# Fitting a small helical binder to a mixed greasy and charged surface

This site asks one small protein to solve two problems at once. Greasy side chains, several of them aromatic or proline, want water-repelling partners, while charged side chains of both signs sit among them and want partners of opposite charge. A residue that suits one patch may be wrong a single helical turn away.

The target is a DUF4254 domain-containing protein from Micromonosporaceae. The binder is a 64-residue minibinder. Structures and outcomes alike are computed, not measured: a model builds each interface, and the predicted effect on binding comes from scoring it.

Target sequence: MPLRSVGDPPLIPNQQSGTPLPSSDLIISTFGGRPRVLPEVWTVPLHAASRLASHHREQWAAETISRDPAADDHVVAAAKRSIDRLNATRVALIGEIDSWVEQVIRPPGGAPLHTETIGSVVDRLAIAWVRWRRFSETAQLGPSEVDPSVALQQYTELTEAFDTLVLDIHEGRRRIPHWRTLKSYREPR

Starting binder, the first parent sequence: MTEEEQVMIDALIDAMETVERARRLRRRYGDDDGDFGISDDALDRLYARADRAADAFLEYLRRK

In silico complex, binder last:
């Protein structure tokens, strides 16, 4: 039986025993940055996902300033310091998602290992969302060196891959690594 | 409006905005033949995503 028509994750999962992972659409619903009360079952991962999208919007702005040849040196230096702070926050947010996943998901032994943690995939999704929006805005103004169709492909493929991963985890066909082994090459945590 | 309704509406809005941005680019640059082309397959995938978001919201409303 083909998997395409069966097993697409619901946009709002059922309230059954065992905590389902949120779908890509649910995660993406938080990226716009509007404050709201989030569904209680996913408050931790959705709040962290929203902050990741905010982080990547801020990082895009700071990097734009840091490359602006017309900006004063002290403005550029402040933007670079902001980028450093943002990177530390990004790692912490990924860790919050991964800690939550470890508490609510116990994959069966023997299932094939997926190469990234859920928090890492959510981070990549937030990056892809920001890039798609920025590249599409630039291309609407006229031809540019950035190709919005590639950014759209990356964004679309990541949303579909995330939903497939979530389904596979829930059905016991894949497991994820513990985030500690992937976050640091110096000292695993 | 409930928390669940707001989340579903925001997901639908993102799906629809993505379709609209892609349609605008396709009108400006065409399909896969150009550098910035948006293929029929890409648009079909985006429409399917928007349809799923809309169906989820309509099903929620029917259950209320």
């Amino acid at each position: 039986m083909p998997l395409r028509s069966v097993g697409d994750p619901p946009l709002i999962p059922n309230q059954q025993s065992g905590t389902p992972l949120p779908s890509s659409d649910l995660i993406i619903s938080t990226f716009g940055g509007r404050p709201r009360v989030l569904p209680e079952v996913w408050t931790v991962p959705l709040h962290a996902a929203s902050r990741l999208a905010s982080h990547h919007r801020e990082q895009w702005a700071a990097e734009t300033i840091s490359r602006d040849p017309a900006a004063d040196d002290h403005v550029v230096a402040a933007a670079k310091r902001s980028i450093d702070r943002l990177n530390a926050t990004r790692v912490a947010l990924i860790g919050e998602i991964d800690s939550w996943v470890e508490q609510v998901i116990r994959p069966p032994g023997g299932a094939p290992l997926h190469t990234e943690t859920i928090g890492s995939v959510v981070d990549r999704l937030a990056i892809a969302w920001v890039r798609w929006r920025r590249f599409s805005e630039t291309a609407q103004l006229g031809p540019s060196e950035v190709d919005p169709s590639v950014a759209l492909q990356q964004y679309t493929e990541l949303t579909e891959a995330f939903d497939t991963l979530v389904l596979d985890i829930h059905e016991g066909r894949r497991r994820i690594p513990h985030w500690r082994t992937l976050k640091s090459y110096r000292e695993p945590r | 409006m409930t928390e669940e309704e707001q989340v579903m509406i925001d997901a639908l809005i993102d799906a629809m905005e993505t379709v609209e941005r892609a349609r605008r680019l396709r009108r400006r640059y065409g399909d896969d033949d150009g550098d910035f082309g948006i293929s029929d397959d890409a648009l079909d995938r985006l429409y399917a995503r928007a349809d799923r978001a809309a169906d989820a919201f309509l099903e929620y409303l029917r259950r209320k």

On the target, L26, V37, L38, P39, W42, W132, P148 and L152 supply much of the greasy surface. R34, R36 and R133 are positive; D25, E137, E145, D147 and E160 are negative. Each candidate below is compared with the parent sequence of the moment, which changes only when a candidate is predicted to beat it.

1. How does Y to F at position 29 alter the way the binder is predicted to recognise the target? In the parent sequence, the side chain of Y29, on the binder's first helix, hydrogen-bonds to the backbone of target A139 and G142 and packs against A139. Predicted recognition worsens, and the parent stays. The modelled pose shifts, and F29 now rests on target D25 and I28. A likely reason is that phenylalanine lacks the hydroxyl group that tyrosine uses for hydrogen bonding, though the shifted pose blurs the comparison.

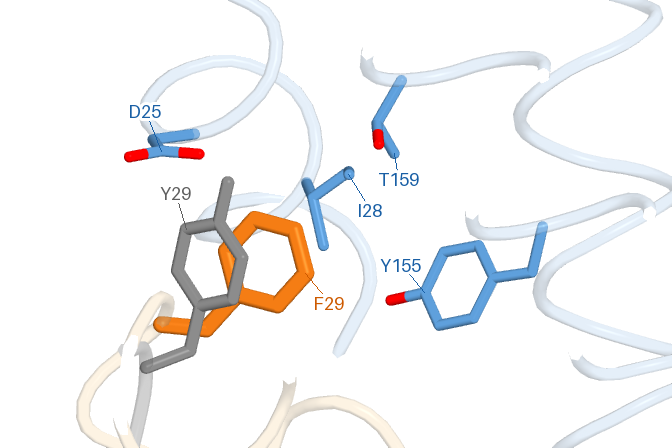
Close-up of Y to F at position 29, with the old binder laid onto the new pose and target D25, I28, Y155 and T159 drawn; the old side chain is gray, the new one orange and the target's residues blue. These views use one predicted model apiece and draw its polar contacts as dashes; the text goes by what most predictions agree on, which may be fewer bonds.

2. Is the candidate with R to F at position 21 and R to Y at position 45 predicted to be a stronger or weaker binder than the parent sequence? R21, on the first helix, packs on target W132, hydrogen-bonds to S136 and forms a salt bridge with E137, despite lying close to the like-charged R133. R45, on the second helix, packs on T156 and pairs with E160. The candidate is predicted to be far weaker, so the parent stays. The model finds no dependable placement, leaving no new contacts to read. Both edits remove a positive charge that faces a negative one, which may be the trouble, but the pair cannot show which loss matters more.

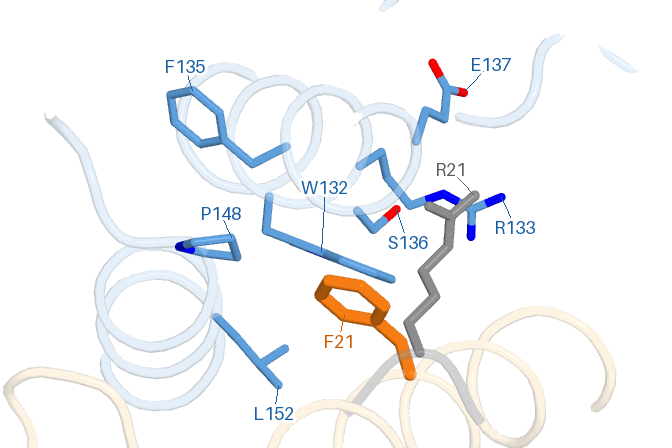
Close-up of R to F at position 21, with target W132, R133, F135, S136, E137, P148 and L152 drawn.

3. Relative to the parent sequence, is the A to I edit at position 22 predicted to give a tighter or a looser binder? A22 sits on the first helix and makes only glancing contact with target W132 and L152. The prediction is much looser, and the edit is dropped. No trustworthy pose emerges, so the new side chain's contacts are unknown. Isoleucine is greasy, as its neighbours are, so the likelier problem is its size.

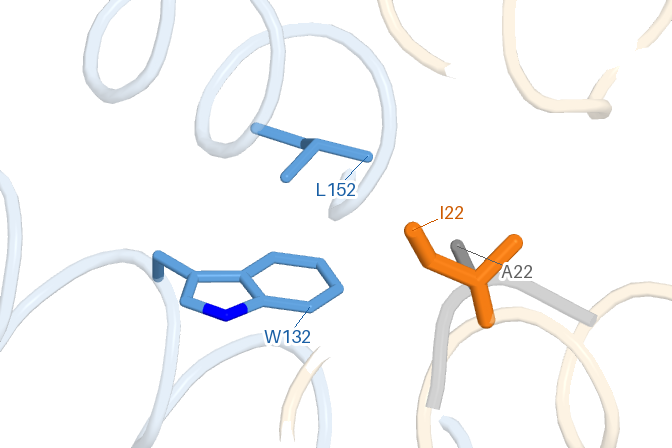
Close-up of A to I at position 22, with target W132 and L152 drawn.

4. Would you class A to R at position 22 as affinity-enhancing, affinity-reducing or neutral? The starting point is the same small alanine, lightly touching target W132 and L152. The computed answer is strongly affinity-reducing, and the parent is kept. Again the model commits to no clear pose. Arginine is long and charged where isoleucine is greasy, yet both are far larger than alanine, which fits the idea that space is short here.

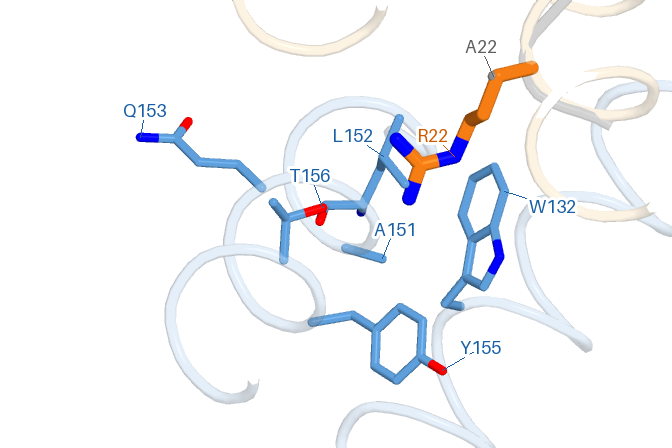
Close-up of A to R at position 22, laid onto the earlier design's pose, with target W132, A151, L152, Q153, Y155 and T156 drawn.

5. Suppose you need a binder at least as good as the parent sequence: does R to Y at position 45, made alone, clear that bar? R45 packs on target T156 and forms a salt bridge with E160. No, it is predicted to fall far short, and the parent stays. The interface is not confidently modelled, so tyrosine's contacts remain unseen. Tyrosine has no positive charge to offer E160, a probable reason for the drop. This edit alone is enough for a large predicted loss, while R to F at position 21 remains untested by itself.

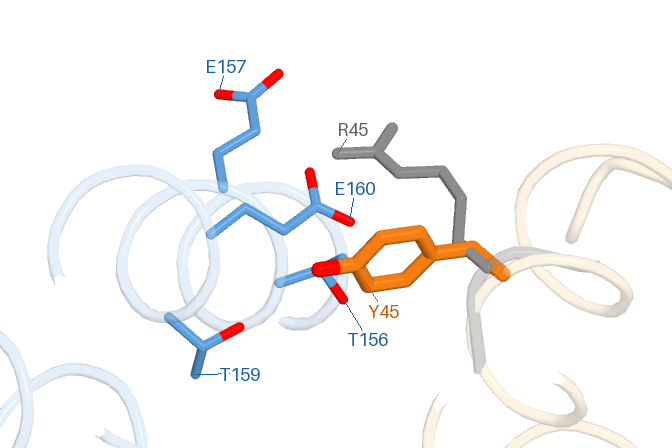
Close-up of R to Y at position 45, laid onto the earlier design's pose, with target T156, E157, T159 and E160 drawn.

6. Does E to R at position 3 leave the binder binding the target better or worse than the parent sequence, by prediction? E3, near the start of the first helix, packs on target V37. The answer is much worse, and the edit is not kept. There is no reliable pose from which to read R3's contacts. One plausible reason is charge: the edit brings a positive side chain towards a stretch of target that already holds R34 and R36.

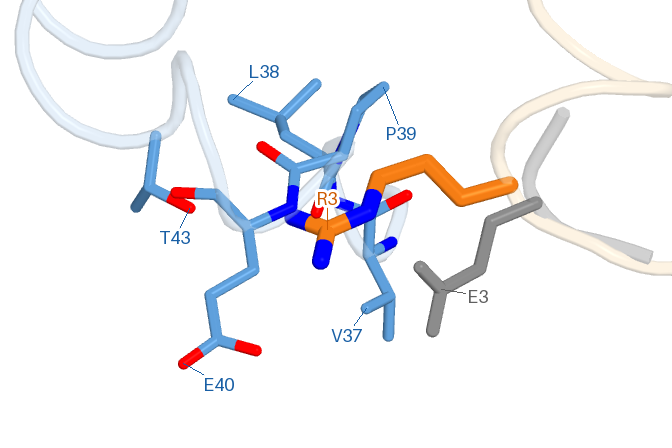
Close-up of E to R at position 3, laid onto the earlier design's pose, with target V37, L38, P39, E40 and T43 drawn.

7. How do E to V at position 3 and R to N at position 49 together alter predicted recognition of the target? E3 packs on target V37; R49, on the second helix, forms a salt bridge with D25 and hydrogen-bonds to Y155. Recognition is predicted to worsen greatly, so the parent stays. The modelled pose is too uncertain to show new contacts. Asparagine is uncharged and cannot keep the salt bridge with D25, which may contribute, but the two effects cannot be separated.

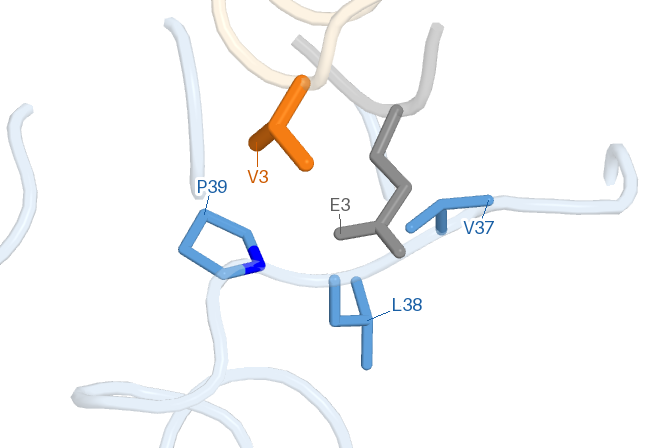
Close-up of E to V at position 3, with target V37, L38 and P39 drawn.

8. Is the candidate with D to K at position 35 predicted to be a stronger or weaker binder than the parent sequence? D35 lies in the loop between the helices and just brushes target D147. The prediction is stronger, and K35 joins the parent sequence. The lysine makes light contact with S144, E145, D147 and S149. The likely benefit is charge: a negative side chain near D147 gives way to a positive one near both E145 and D147.

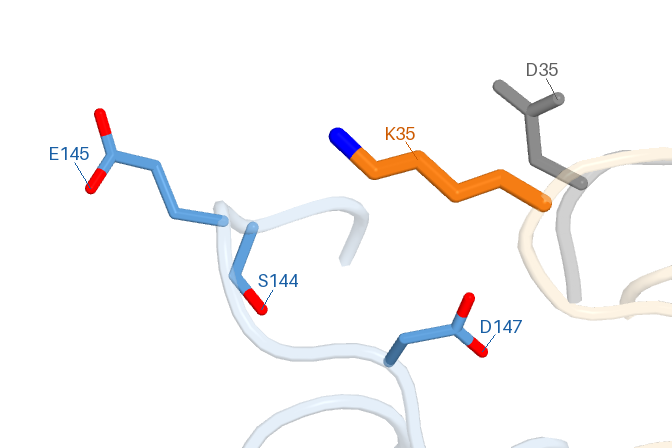
Close-up of D to K at position 35, with target S144, E145 and D147 drawn.

9. Relative to this new parent, is E to M at position 4 predicted to give a tighter or a looser binder? E4, on the first helix, packs on target I12. The prediction is tighter, and M4 is carried forward alongside K35. Methionine packs on P39 and W42 instead. A greasy side chain probably suits that greasy pair better than a charged one would.

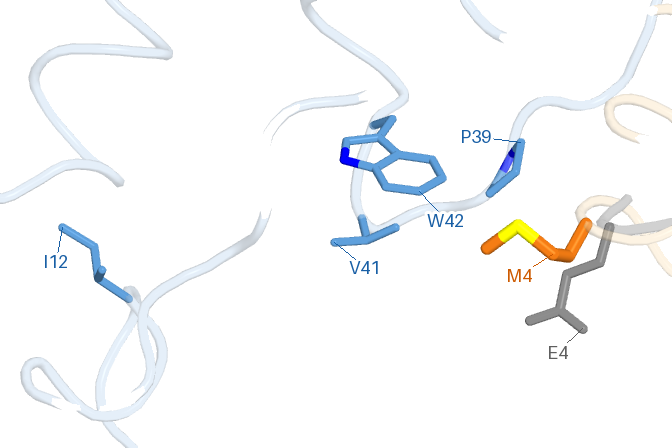
Close-up of E to M at position 4, with target I12, P39, V41 and W42 drawn.

10. Would you class V to F at position 7 as affinity-enhancing, affinity-reducing or neutral? V7, on the first helix, packs on target L26 and P39. The prediction is neutral, so the parent is unchanged. F7 reaches further, touching L26, P35, L38, P39, W42 and L46 on the target. Nearby, however, binder E3 loses its packing on L38 and P39, and D10 loses its salt bridge with R34 while gaining a hydrogen bond to the backbone of R36. The larger ring's gains may simply be offset by these losses.

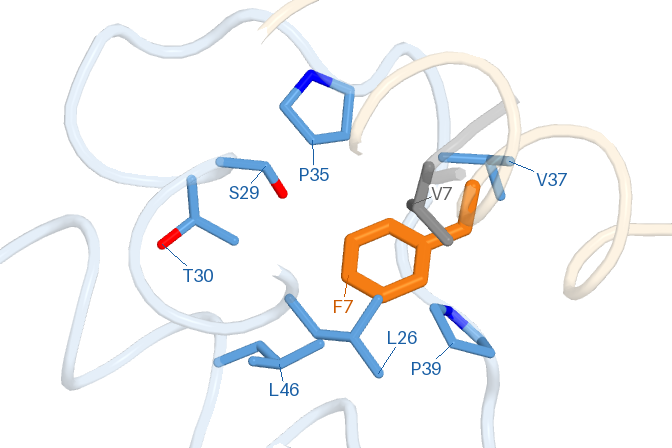
Close-up of V to F at position 7, with target L26, S29, T30, P35, V37, P39 and L46 drawn.

11. If the bar is the parent sequence, does the candidate with L to R at position 25 and R to F at position 28 clear it? On the first helix, L25 packs on target W132, S136, A139, Q140 and P148, while the side chain of R28 hydrogen-bonds to the backbone of Q140. No, it is predicted to fall far short, and neither edit is kept. No convincing pose results. The edits put a charge where a greasy side chain met W132 and P148, and remove a polar group that made a hydrogen bond. Either could hurt, and the pair does not say which does.

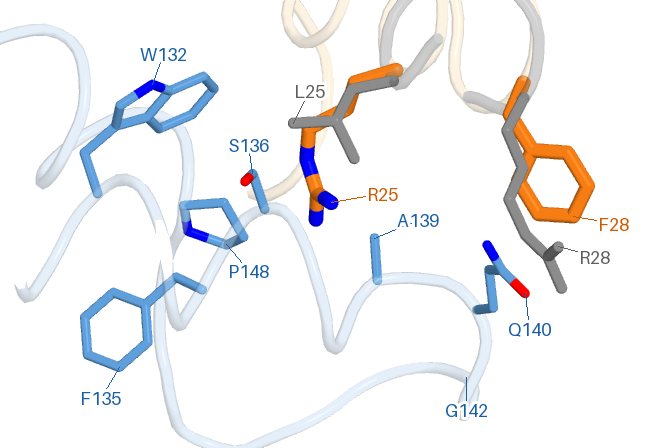
Close-up of L to R at position 25 and R to F at position 28, with target W132, F135, S136, A139, Q140, G142 and P148 drawn.

12. Does Q to L at position 6 leave the binder binding the target better or worse, by prediction? Q6, on the first helix, packs on target R36. Neither: predicted binding looks about equal, and the parent stays. L6 packs on R36 too. With the same single contact before and after, the side chain's polarity appears to matter little here.

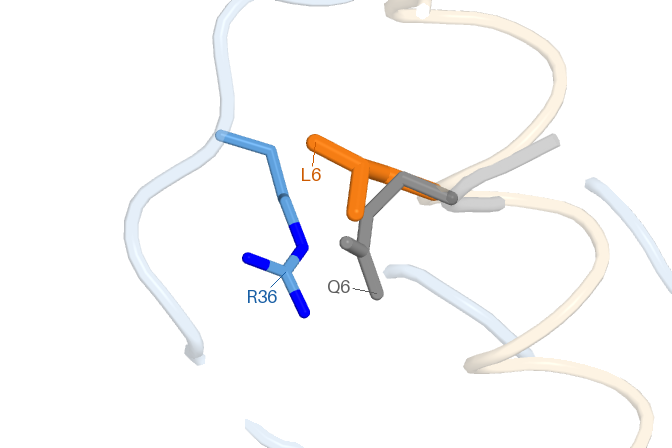
Close-up of Q to L at position 6, with target R36 drawn.

13. How does E to D at position 3 alter predicted recognition? In the current parent, E3 packs on target V37, L38 and P39. Recognition is predicted to be essentially unchanged, and the parent stays. D3 keeps V37 and P39 but gives up L38. Aspartate is shorter but carries the same charge, which may be why so little changes.

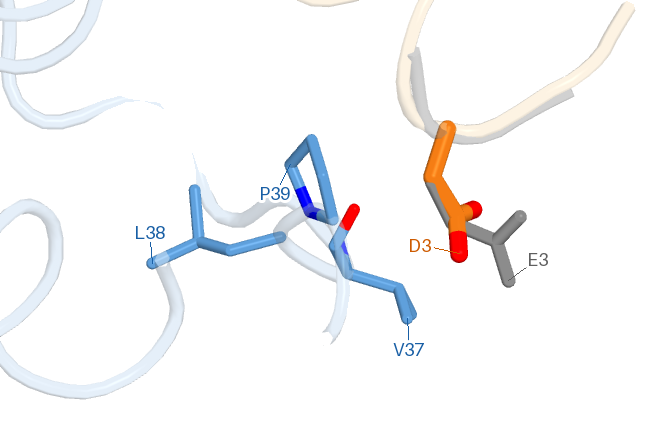
Close-up of E to D at position 3, with target V37, L38 and P39 drawn.

14. Is the candidate with D to A at position 10 and R to K at position 28 predicted to be stronger or weaker than the parent sequence? D10, on the first helix, packs on target S29 and forms salt bridges with R34 and R36; R28 hydrogen-bonds to the backbone of Q140. Neither: it is predicted to be about on par, so the parent remains. A10 packs on S29, R34 and P35, and K28 only grazes A139, Q140 and G142. The binder's V7 gains packing on P35, and K35 gains a backbone-to-backbone hydrogen bond with S149, while Q6 loses R36. These small gains may offset the lost charge pairs, but the contacts do not settle it.

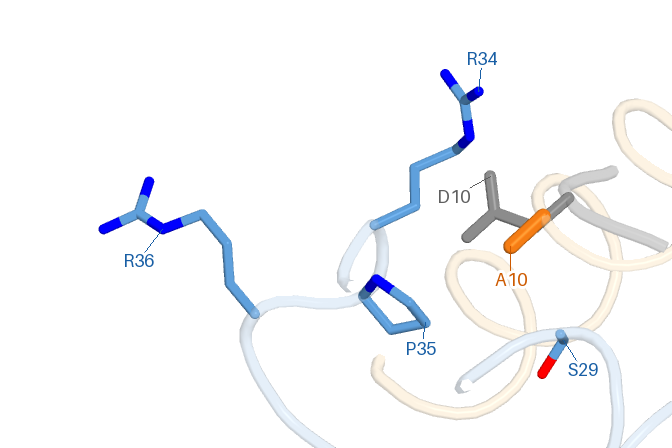
Close-up of D to A at position 10, with target S29, R34, P35 and R36 drawn.

15. Relative to the parent sequence, is the candidate with E to P at position 3 and D to G at position 14 predicted to be a tighter or a looser binder? E3 packs on target V37, L38 and P39; D14, on the first helix, packs on I28 and hydrogen-bonds to W129. The prediction is tighter, and both edits are adopted. P3 keeps all three of E3's contacts, while G14 has no lasting contact. Elsewhere, D10 gains packing on R36, A11 gains L26, and K35 gains the backbone hydrogen bond with S149; Q6 loses R36 and I38 loses S149. The contacts do not clearly explain the gain, and it cannot be assigned to either edit.

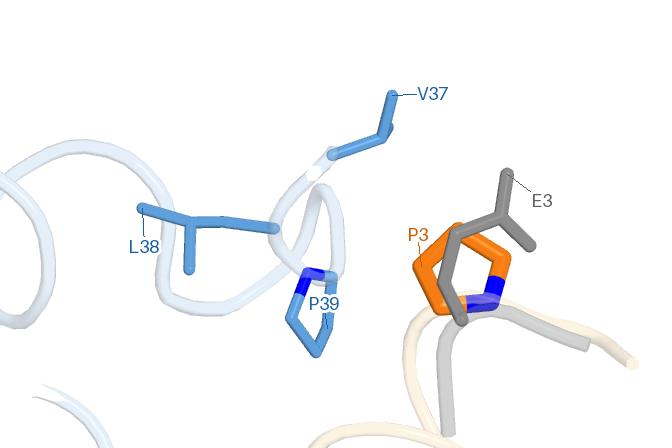
Close-up of E to P at position 3, with target V37, L38 and P39 drawn.

The best design overall is therefore the last parent sequence, carrying P3, M4, G14 and K35. It is predicted to bind far better than the starting design, with a confidently modelled interface.

Final binder: MTPMEQVMIDALIGAMETVERARRLRRRYGDDDGKFGISDDALDRLYARADRAADAFLEYLRRK

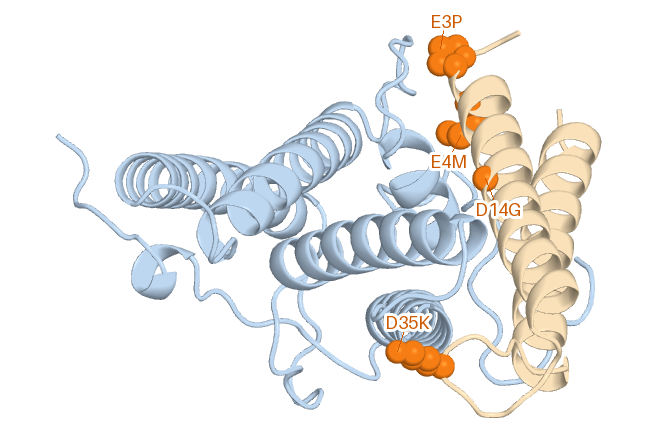
The whole final complex, with the target pale blue, the binder pale orange, and the side chains that differ from the start shown as orange spheres.

What does this target want from a binder? At the start of the first helix, the predictions favor side chains that suit the greasy patch of V37, L38, P39 and W42. Methionine does well at position 4, and valine or phenylalanine serves about equally at position 7. Position 3 accepts glutamate or aspartate, and proline when paired with G14; arginine is best avoided there.

Further along that helix, position 22 should stay small, since both larger side chains tried are predicted to be very damaging. Tyrosine is preferred to phenylalanine at position 29. Leucine at position 25 looks well matched to W132 and P148, though its only replacement was tested together with another edit.

Charge needs matching place by place. The predictions favor arginine at position 45, facing E160, and lysine at position 35, near E145 and D147. Arginine at positions 21 and 49 makes sensible pairs with E137 and D25, but neither was tested alone. Aspartate at position 10 pairs with R34 and R36, yet it may not be essential, because alanine there, alongside lysine at position 28, is predicted to do about as well. The broad advice is to put greasy against greasy, set opposite charges facing each other, and avoid adding bulk where the helix already sits close.